# Nanobody edits against a Bacillus thioredoxin domain-containing protein

An acidic protein surface poses a chemical problem: its carboxylates are costly to remove from water, and the nonpolar patches between them need close-fitting partners. The site studied here, on a thioredoxin domain-containing protein from the Bacillus cereus group, comprised a glutamate-rich helix and nearby loop and strand residues. Structures and binding outcomes alike came from prediction, and nothing was measured.

Target sequence: MKVMKFYQTPCTPCNMLVDTMSRLGVTADEEYNVKEEKGMEMAGEFGVVKTPVLILLDDTGAEVQRYQGVGQSKVTEIFTKRGLL

Starting nanobody: QVQLVESGGGLVQAGGSLRLSCAASGRTVTIYSIGWFRQAPGKERDIVAAIRLRRGSTYYADSVKGRFTISRDNAKNTVYLQMNSLKPEDTAVYYCNAVYGYYGSFDLKESWGQGTQVTVSS

Folding the sequences together gives this model.
């Protein structure tokens, strides 16, 4: 499984998500700044128009779960399924 | 701006099939993904299926896997949702959605169709 994080700068809720993930001791497998060419393409493909977003993929690349927000409960749930918590 | 026109909704008995169409048009844009969402009365709008146009991959909500198929007709610039084995709980307004960008911009845009009613009777 793999976690993608979509973010941008400046972005107050993106910074809150960074803080939450740091407290939990987790990092995303891939990170995409949606204000850069590659990140915009990936965000457009995955339908991400607001940030921050976490997307959990299975080993085939199929989407299992996504969360737009900064709440510790959902972040914990996603990274537990990923196997990092 | 991308314009989206849905068609194919209607009334059908449980176990039946419908095919929804979404015709997309727009000048000087890159369309990254097209998806179908649905909203039942009193509920949030939920994703049903999506196709990622550059990657070619698809996404399906668990509730529709194995029954619904999203596909694209590049010649007609149209995306379809084939809905088989319909259940009363599939009753909703179905919306087409496109995520796109203008050439030279880093701002993603979103367009929605007007919606098409799907009613599945028992």
């Amino acid at each position: 499984m793999k976690v993608m994080k979509f973010y941008q700068t400046p972005c107050t809720p993106c910074n809150m998500l960074v803080d939450t993930m740091s407290r939990l001791g987790v990092t995303a497998d891939e990170e995409y700044n949606v204000k850069e060419e590659k990140g915009m393409e990936m965000a457009g493909e995955f339908g991400v128009v607001k940030t921050p977003v976490l997307i959990l993929l299975d080993d085939t690349g199929a989407e299992v779960q996504r969360y737009q927000g900064v709440g510790q409960s959902k972040v914990t749930e996603i990274f537990t399924k990923r196997g990092l918590l | 701006q991308v314009q989206l026109v849905e068609s194919g909704g209607g009334l059908v008995q449980a176990g039946g099939s419908l095919r929804l169409s979404c015709a997309a048009s727009g000048r000087t844009v890159t369309i990254y993904s097209i998806g179908w969402f649905r909203q039942a009365p009193g509920k949030e709008r939920d994703i049903v299926a999506a196709i990622r146009l550059r990657r070619g991959s698809t996404y399906y909500a668990d509730s529709v896997k194995g029954r619904f198929t999203i596909s694209r007709d590049n010649a007609k610039n149209t995306v379809y949702l084939q809905m088989n084995s319909l259940k009363p709980e599939d009753t909703a307004v179905y919306y087409c959605n496109a995520v796109y960008g203008y050439y030279g911009s880093f701002d993603l845009k979103e367009s929605w169709g007007q919606g098409t009613q799907v009613t599945v009777s028992s």

Numbering is sequential along each chain rather than by an antibody scheme. Each variant was made from, and compared with, the best design so far, called the parent sequence.

## S33H and G101S

S33H with G101S in the binder was expected to raise affinity, and both were kept. In CDR1, S33 had hydrogen-bonded to the backbone of target G44 and touched E45, whereas H33 lay against E45, F46 and G47. CDR3 position 101 only grazed target M40 before and after. Broader packing by the ring may have helped, although neither edit was isolated and other contacts also shifted.

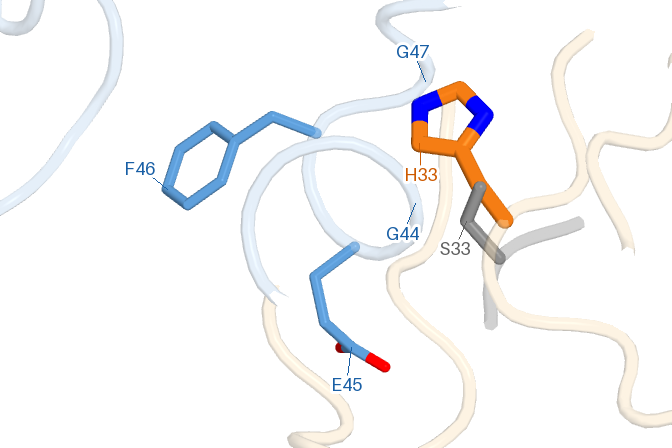
S33H near target G44, E45, F46 and G47, with the old side chain gray, the new one orange and target residues blue. Dashes in these pictures mark polar contacts in a single prediction; some don't hold up in repeat predictions, and the text doesn't count them.

## D107A and E110D

The CDR3 variant carrying D107A and E110D was predicted to bind more weakly than the parent sequence. Alanine gave up the salt bridge to target K35, while the shorter D110 still touched target V49. The lost charge pair was the likelier cause.

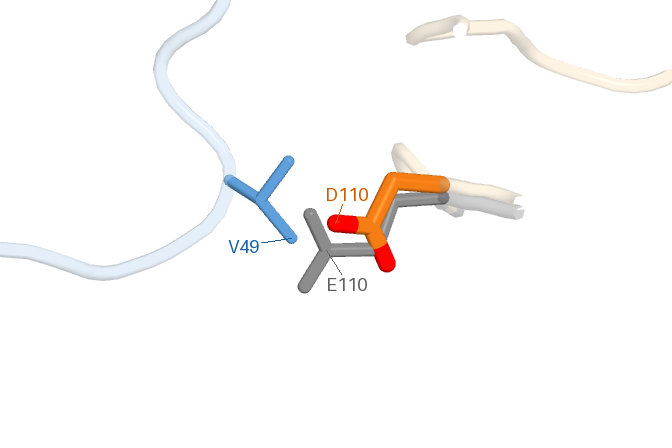
E110D beside target V49.

## V99R

When V99R was introduced into CDR3, predicted binding was greatly weakened, and no reliable complex emerged. Valine had rested on target G47 and V49, a nonpolar spot probably ill-suited to a long, charged side chain.

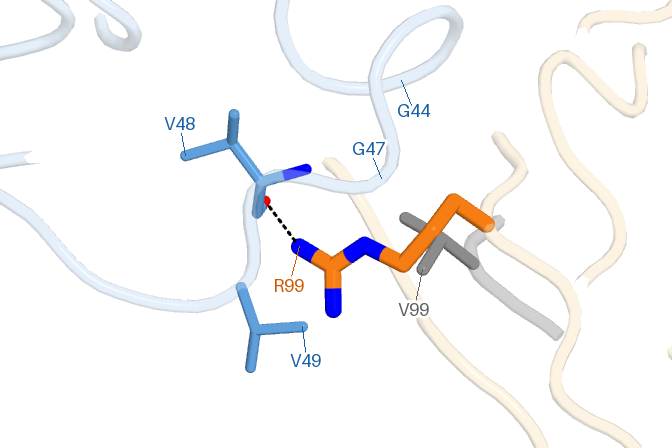
V99R near target G44, G47, V48 and V49.

## F106L

F106L in CDR3 was a computed improvement and was carried forward. Phenylalanine had contacted target E37 and M40; leucine retained E37. Binder R54 gained a salt bridge to target E41 and a backbone hydrogen bond to E45, while binder R55 lost its bridge to E45. The smaller residue may have let the nanobody settle differently.

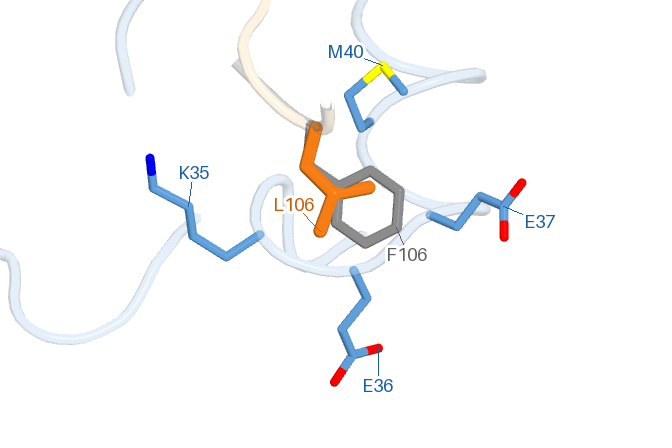
F106L near target K35, E36, E37 and M40.

## R54F and V99P

R54F with V99P was expected to lower affinity sharply. No dependable pose was found. Phenylalanine could not replace the salt bridge from CDR2 residue R54 to target E41, and proline may have distorted CDR3 where valine met target G47 and V49. Either could have been responsible.

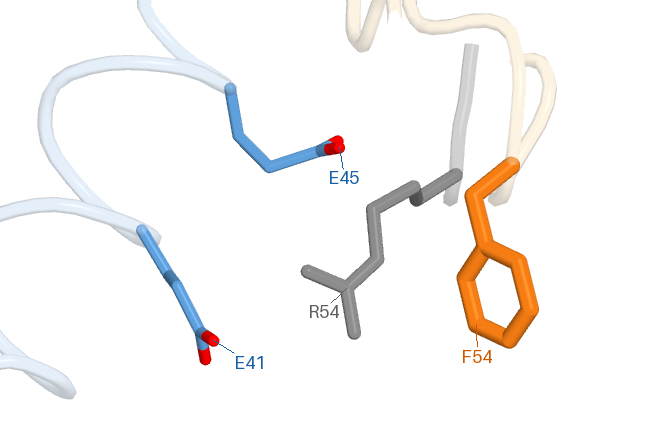
R54F near target E41 and E45, with the variant laid onto the earlier pose.

## L106I and L108R

The binder with L106I and L108R in CDR3 was predicted to bind far more weakly, and its placement was uncertain. L106 had touched target E37, while L108 had covered M40, A43 and G44. Putting a charge on that nonpolar helix face seemed more disruptive than exchanging leucine for its isomer, but the edits were not separated.

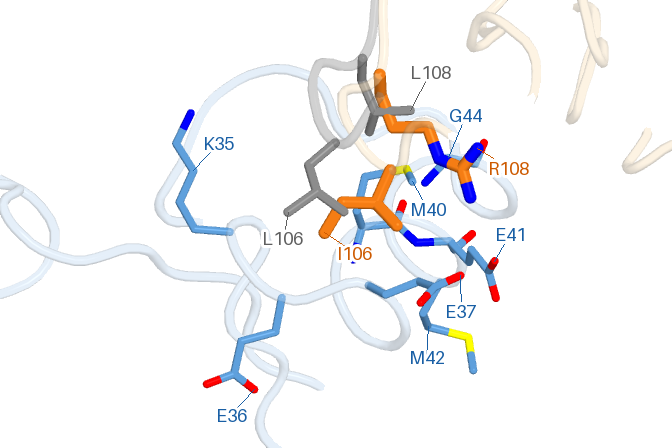
L108R and L106I near target E37, M40 and G44, with the variant laid onto the earlier pose.

## H33Q

With H33Q in CDR1, modelled binding was weakened. Glutamine hydrogen-bonded to the backbone of target G47 but gave up the ring's packing on E45, F46 and G47. As with the original serine, a hydrogen bond here appeared to be worth less than broad contact.

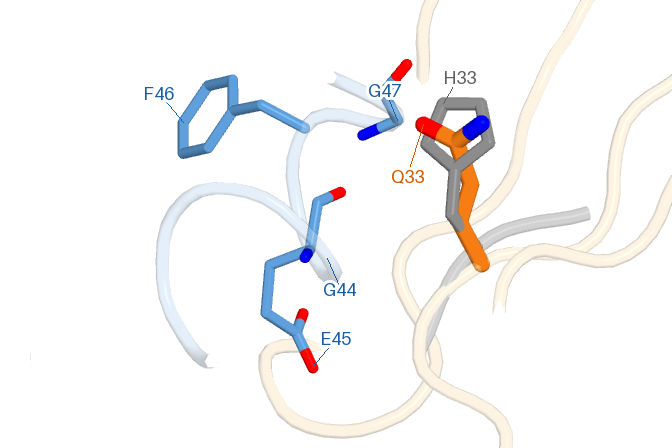
H33Q near target G44, E45, F46 and G47.

## S101K and L106F

S101K with L106F was a predicted setback. Lysine packed against target M40, which serine had only brushed, and the restored phenylalanine touched E37 as leucine had. Binder R52 lost its salt bridge to target E63. The result agreed with the earlier preference for leucine, although lysine may have contributed.

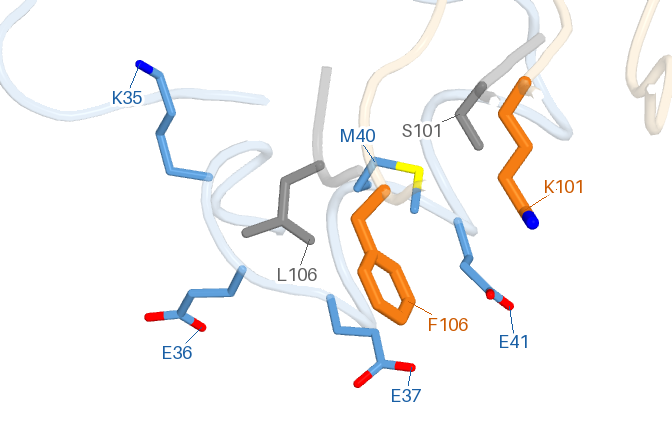
L106F and S101K near target E37, M40 and E41.

## V99P and S101A

V99P with S101A was expected to reduce affinity severely, and the binder could not be placed reliably. S101 had made little contact with target M40, so suspicion fell on replacing the valine over G47 and V49. Proline, which restricts the backbone and lacks an amide hydrogen, had now appeared in two variants without a stable pose.

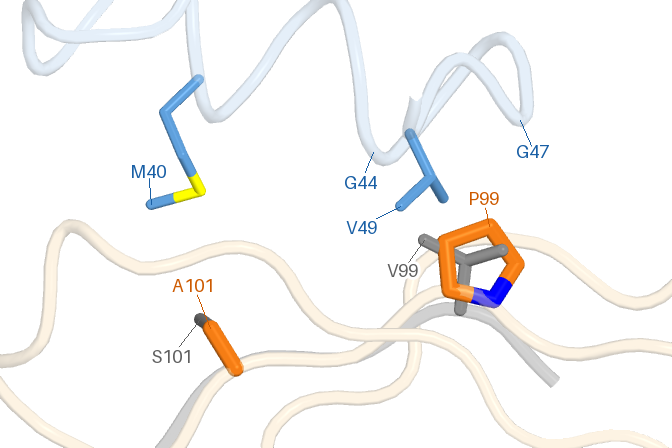
V99P and S101A near target M40, G44, G47 and V49.

## R52G and Y59R

The CDR2 variant with R52G and Y59R was predicted to bind more strongly and became the parent sequence. R52 had packed on target E45 and F46 and paired with E63; glycine barely reached E45. At position 59, arginine took over the salt bridge to E63, which tyrosine had merely touched, and like R52 lay near the positive target R66.

Binder L53 and G56 gained backbone hydrogen bonds to target E45, and R55 reached M42. Removing a bulky side chain may have let CDR2 close around E45 while R59 preserved the charge pair, but neither edit could be credited alone.

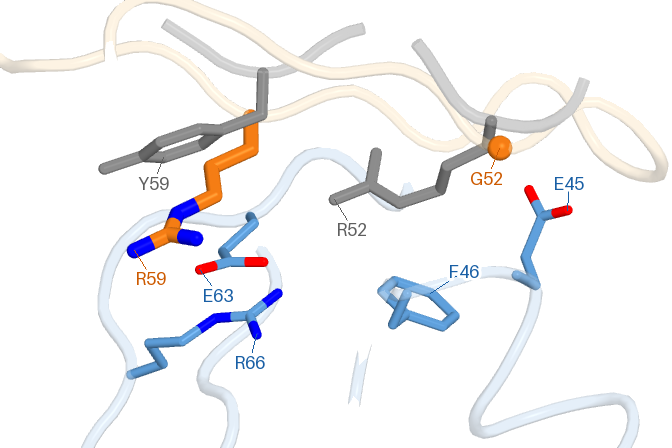
R52G and Y59R near target E45, F46, E63 and R66.

## Y32S and L108V

When Y32S and L108V were introduced, predicted binding fell steeply, leaving no credible pose. Y32 in CDR1 had covered target M40, E41 and G44, beside L108 on M40, A43 and G44. Shortening both probably removed too much packing from the same helix face.

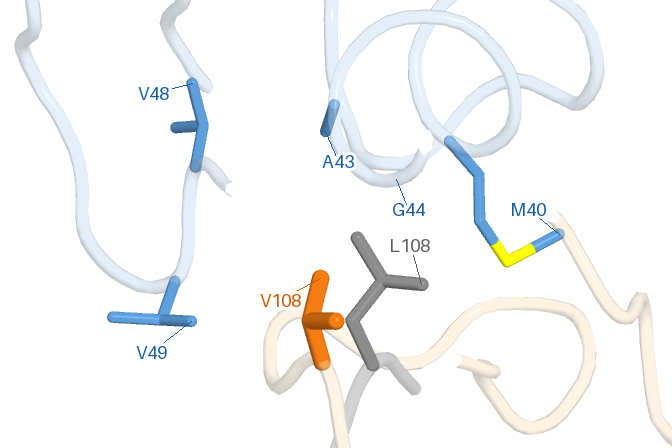
L108V near target M40, A43, G44, V48 and V49.

## R54L and S57T

R54L with S57T in CDR2 was a neutral change in the prediction and was not retained. Leucine replaced the salt bridge to target E41 with packing and kept the backbone hydrogen bond to E45. Threonine, also a hydroxyl residue, preserved serine's hydrogen bonds to E45 and packing on E45 and F46. The charge at position 54 thus appeared dispensable in this pairing.

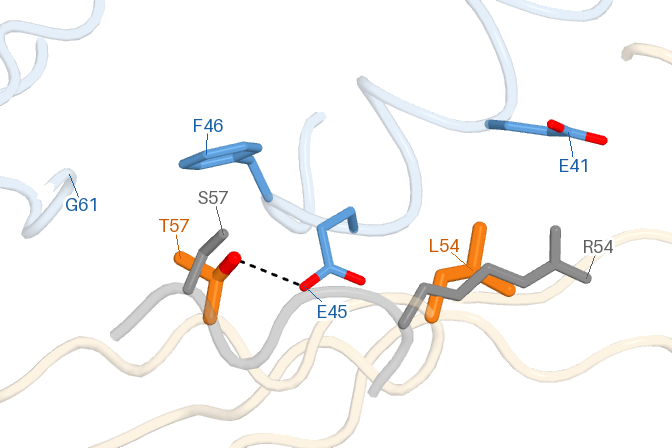
S57T and R54L near target E41, E45 and F46.

## S105D

S105D in CDR3 was expected to leave affinity intact, and the parent sequence stood. Both residues barely reached target M40, so the added charge probably stayed in solvent. Binder L53 lost its hydrogen bond to target E45, and L106 its contact with M40, at no evident cost.

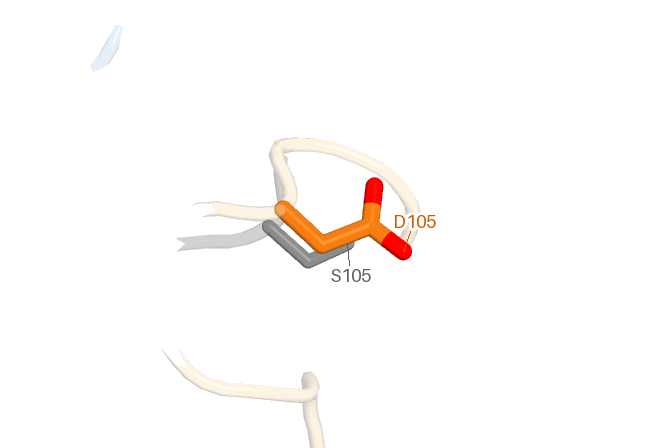
S105D, with no target residue close enough to be drawn.

## Y32G and G56S

The variant with Y32G and G56S was predicted to bind less tightly. Glycine surrendered the ring's packing on target M40, E41 and G44, only skimming G44 and E45. In CDR2, S56 kept the backbone hydrogen bond to E45, making the missing tyrosine the more plausible cause.

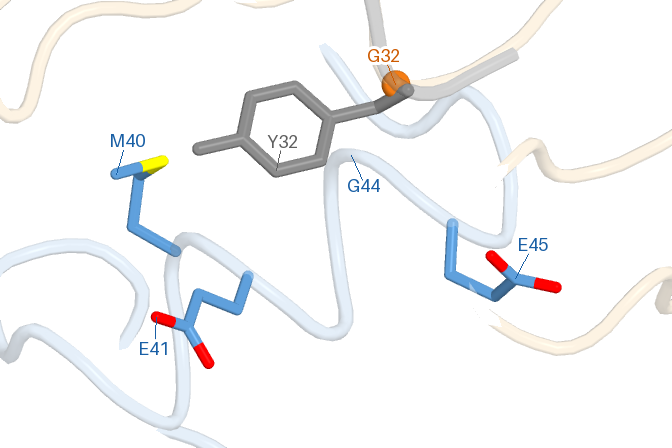
Y32G near target M40, E41, G44 and E45.

## R59G

With R59G alone, modelled binding was weakened. The salt bridge to target E63 and packing on E63 and R66 disappeared, as did the bridge from binder R54 to target E41. Arginine's contacts apparently outweighed any repulsion from R66.

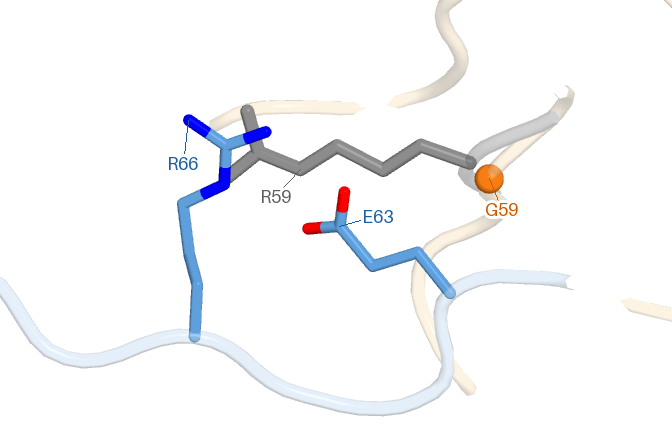
R59G near target E63 and R66.

## L53G and R55G

L53G with R55G in CDR2 was a computed setback. G53 retained the backbone hydrogen bond to target E45, but G55 lost both its own and arginine's packing on M42 and E45. Binder S57 also lost its backbone bond to E45. Reduced packing and a more flexible loop may both have mattered.

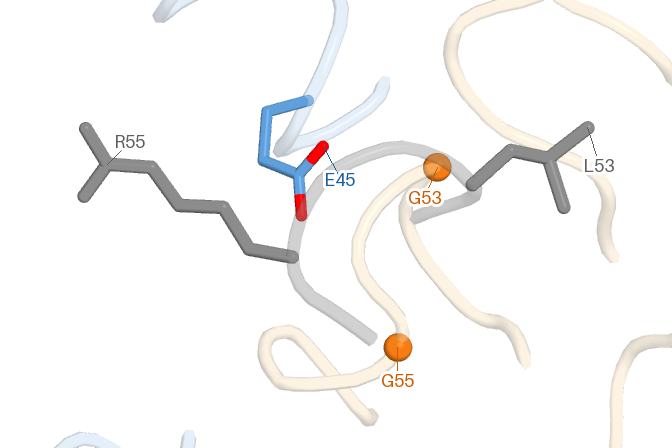
R55G and L53G near target E45, with the old binder laid onto the new pose.

## R59Q and D107S

R59Q with D107S was expected to lower affinity. Glutamine touched target E63 and hydrogen-bonded to R66 but could not form the salt bridge, while serine lost the pairing with target K35. Binder R54 also lost its bridge to target E41. Neutral polar groups seemed poor substitutes for these charges, although their separate costs were unresolved.

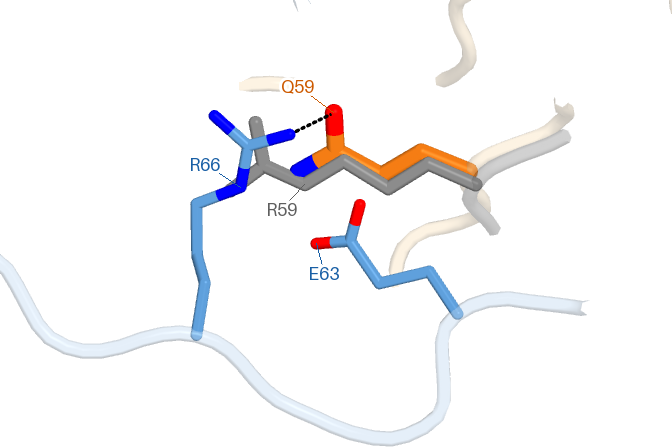
R59Q near target E63 and R66.

## The resulting design and the site's preferences

The best design carried S33H, R52G, Y59R, G101S and F106L. It had a confidently modelled interface and was predicted to bind far better than the starting nanobody.

Final sequence: QVQLVESGGGLVQAGGSLRLSCAASGRTVTIYHIGWFRQAPGKERDIVAAIGLRRGSTRYADSVKGRFTISRDNAKNTVYLQMNSLKPEDTAVYYCNAVYSYYGSLDLKESWGQGTQVTVSS

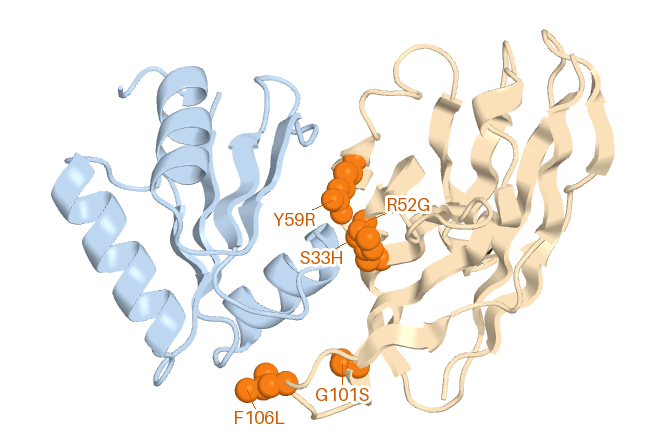
The final complex, with the target pale blue, the binder pale orange and side chains that differ from the start as orange spheres.

The predictions favored close packing on the target's uncharged surface: binder Y32 and L108 over the helix around M40 and G44, a histidine ring at 33 against F46 and G47, and a compact valine at 99 against G47 and V49. At binder position 106, near target E37 and M40, leucine was preferred to phenylalanine.

They also favored a CDR2 whose backbone, from positions 53 to 57, hydrogen-bonded to target E45, with glycine at 52, a hydroxyl at 57 and R55 reaching target M42. The charges that appeared most useful were binder R59 opposite target E63 and binder D107 opposite target K35, whereas positions 54 and 105 tolerated a change in charge.

The clearest edit to avoid was arginine at 99. Proline at 99, arginine at 108, and smaller residues at 32, 55 or 108 were also disfavored, though only ever tested alongside other edits.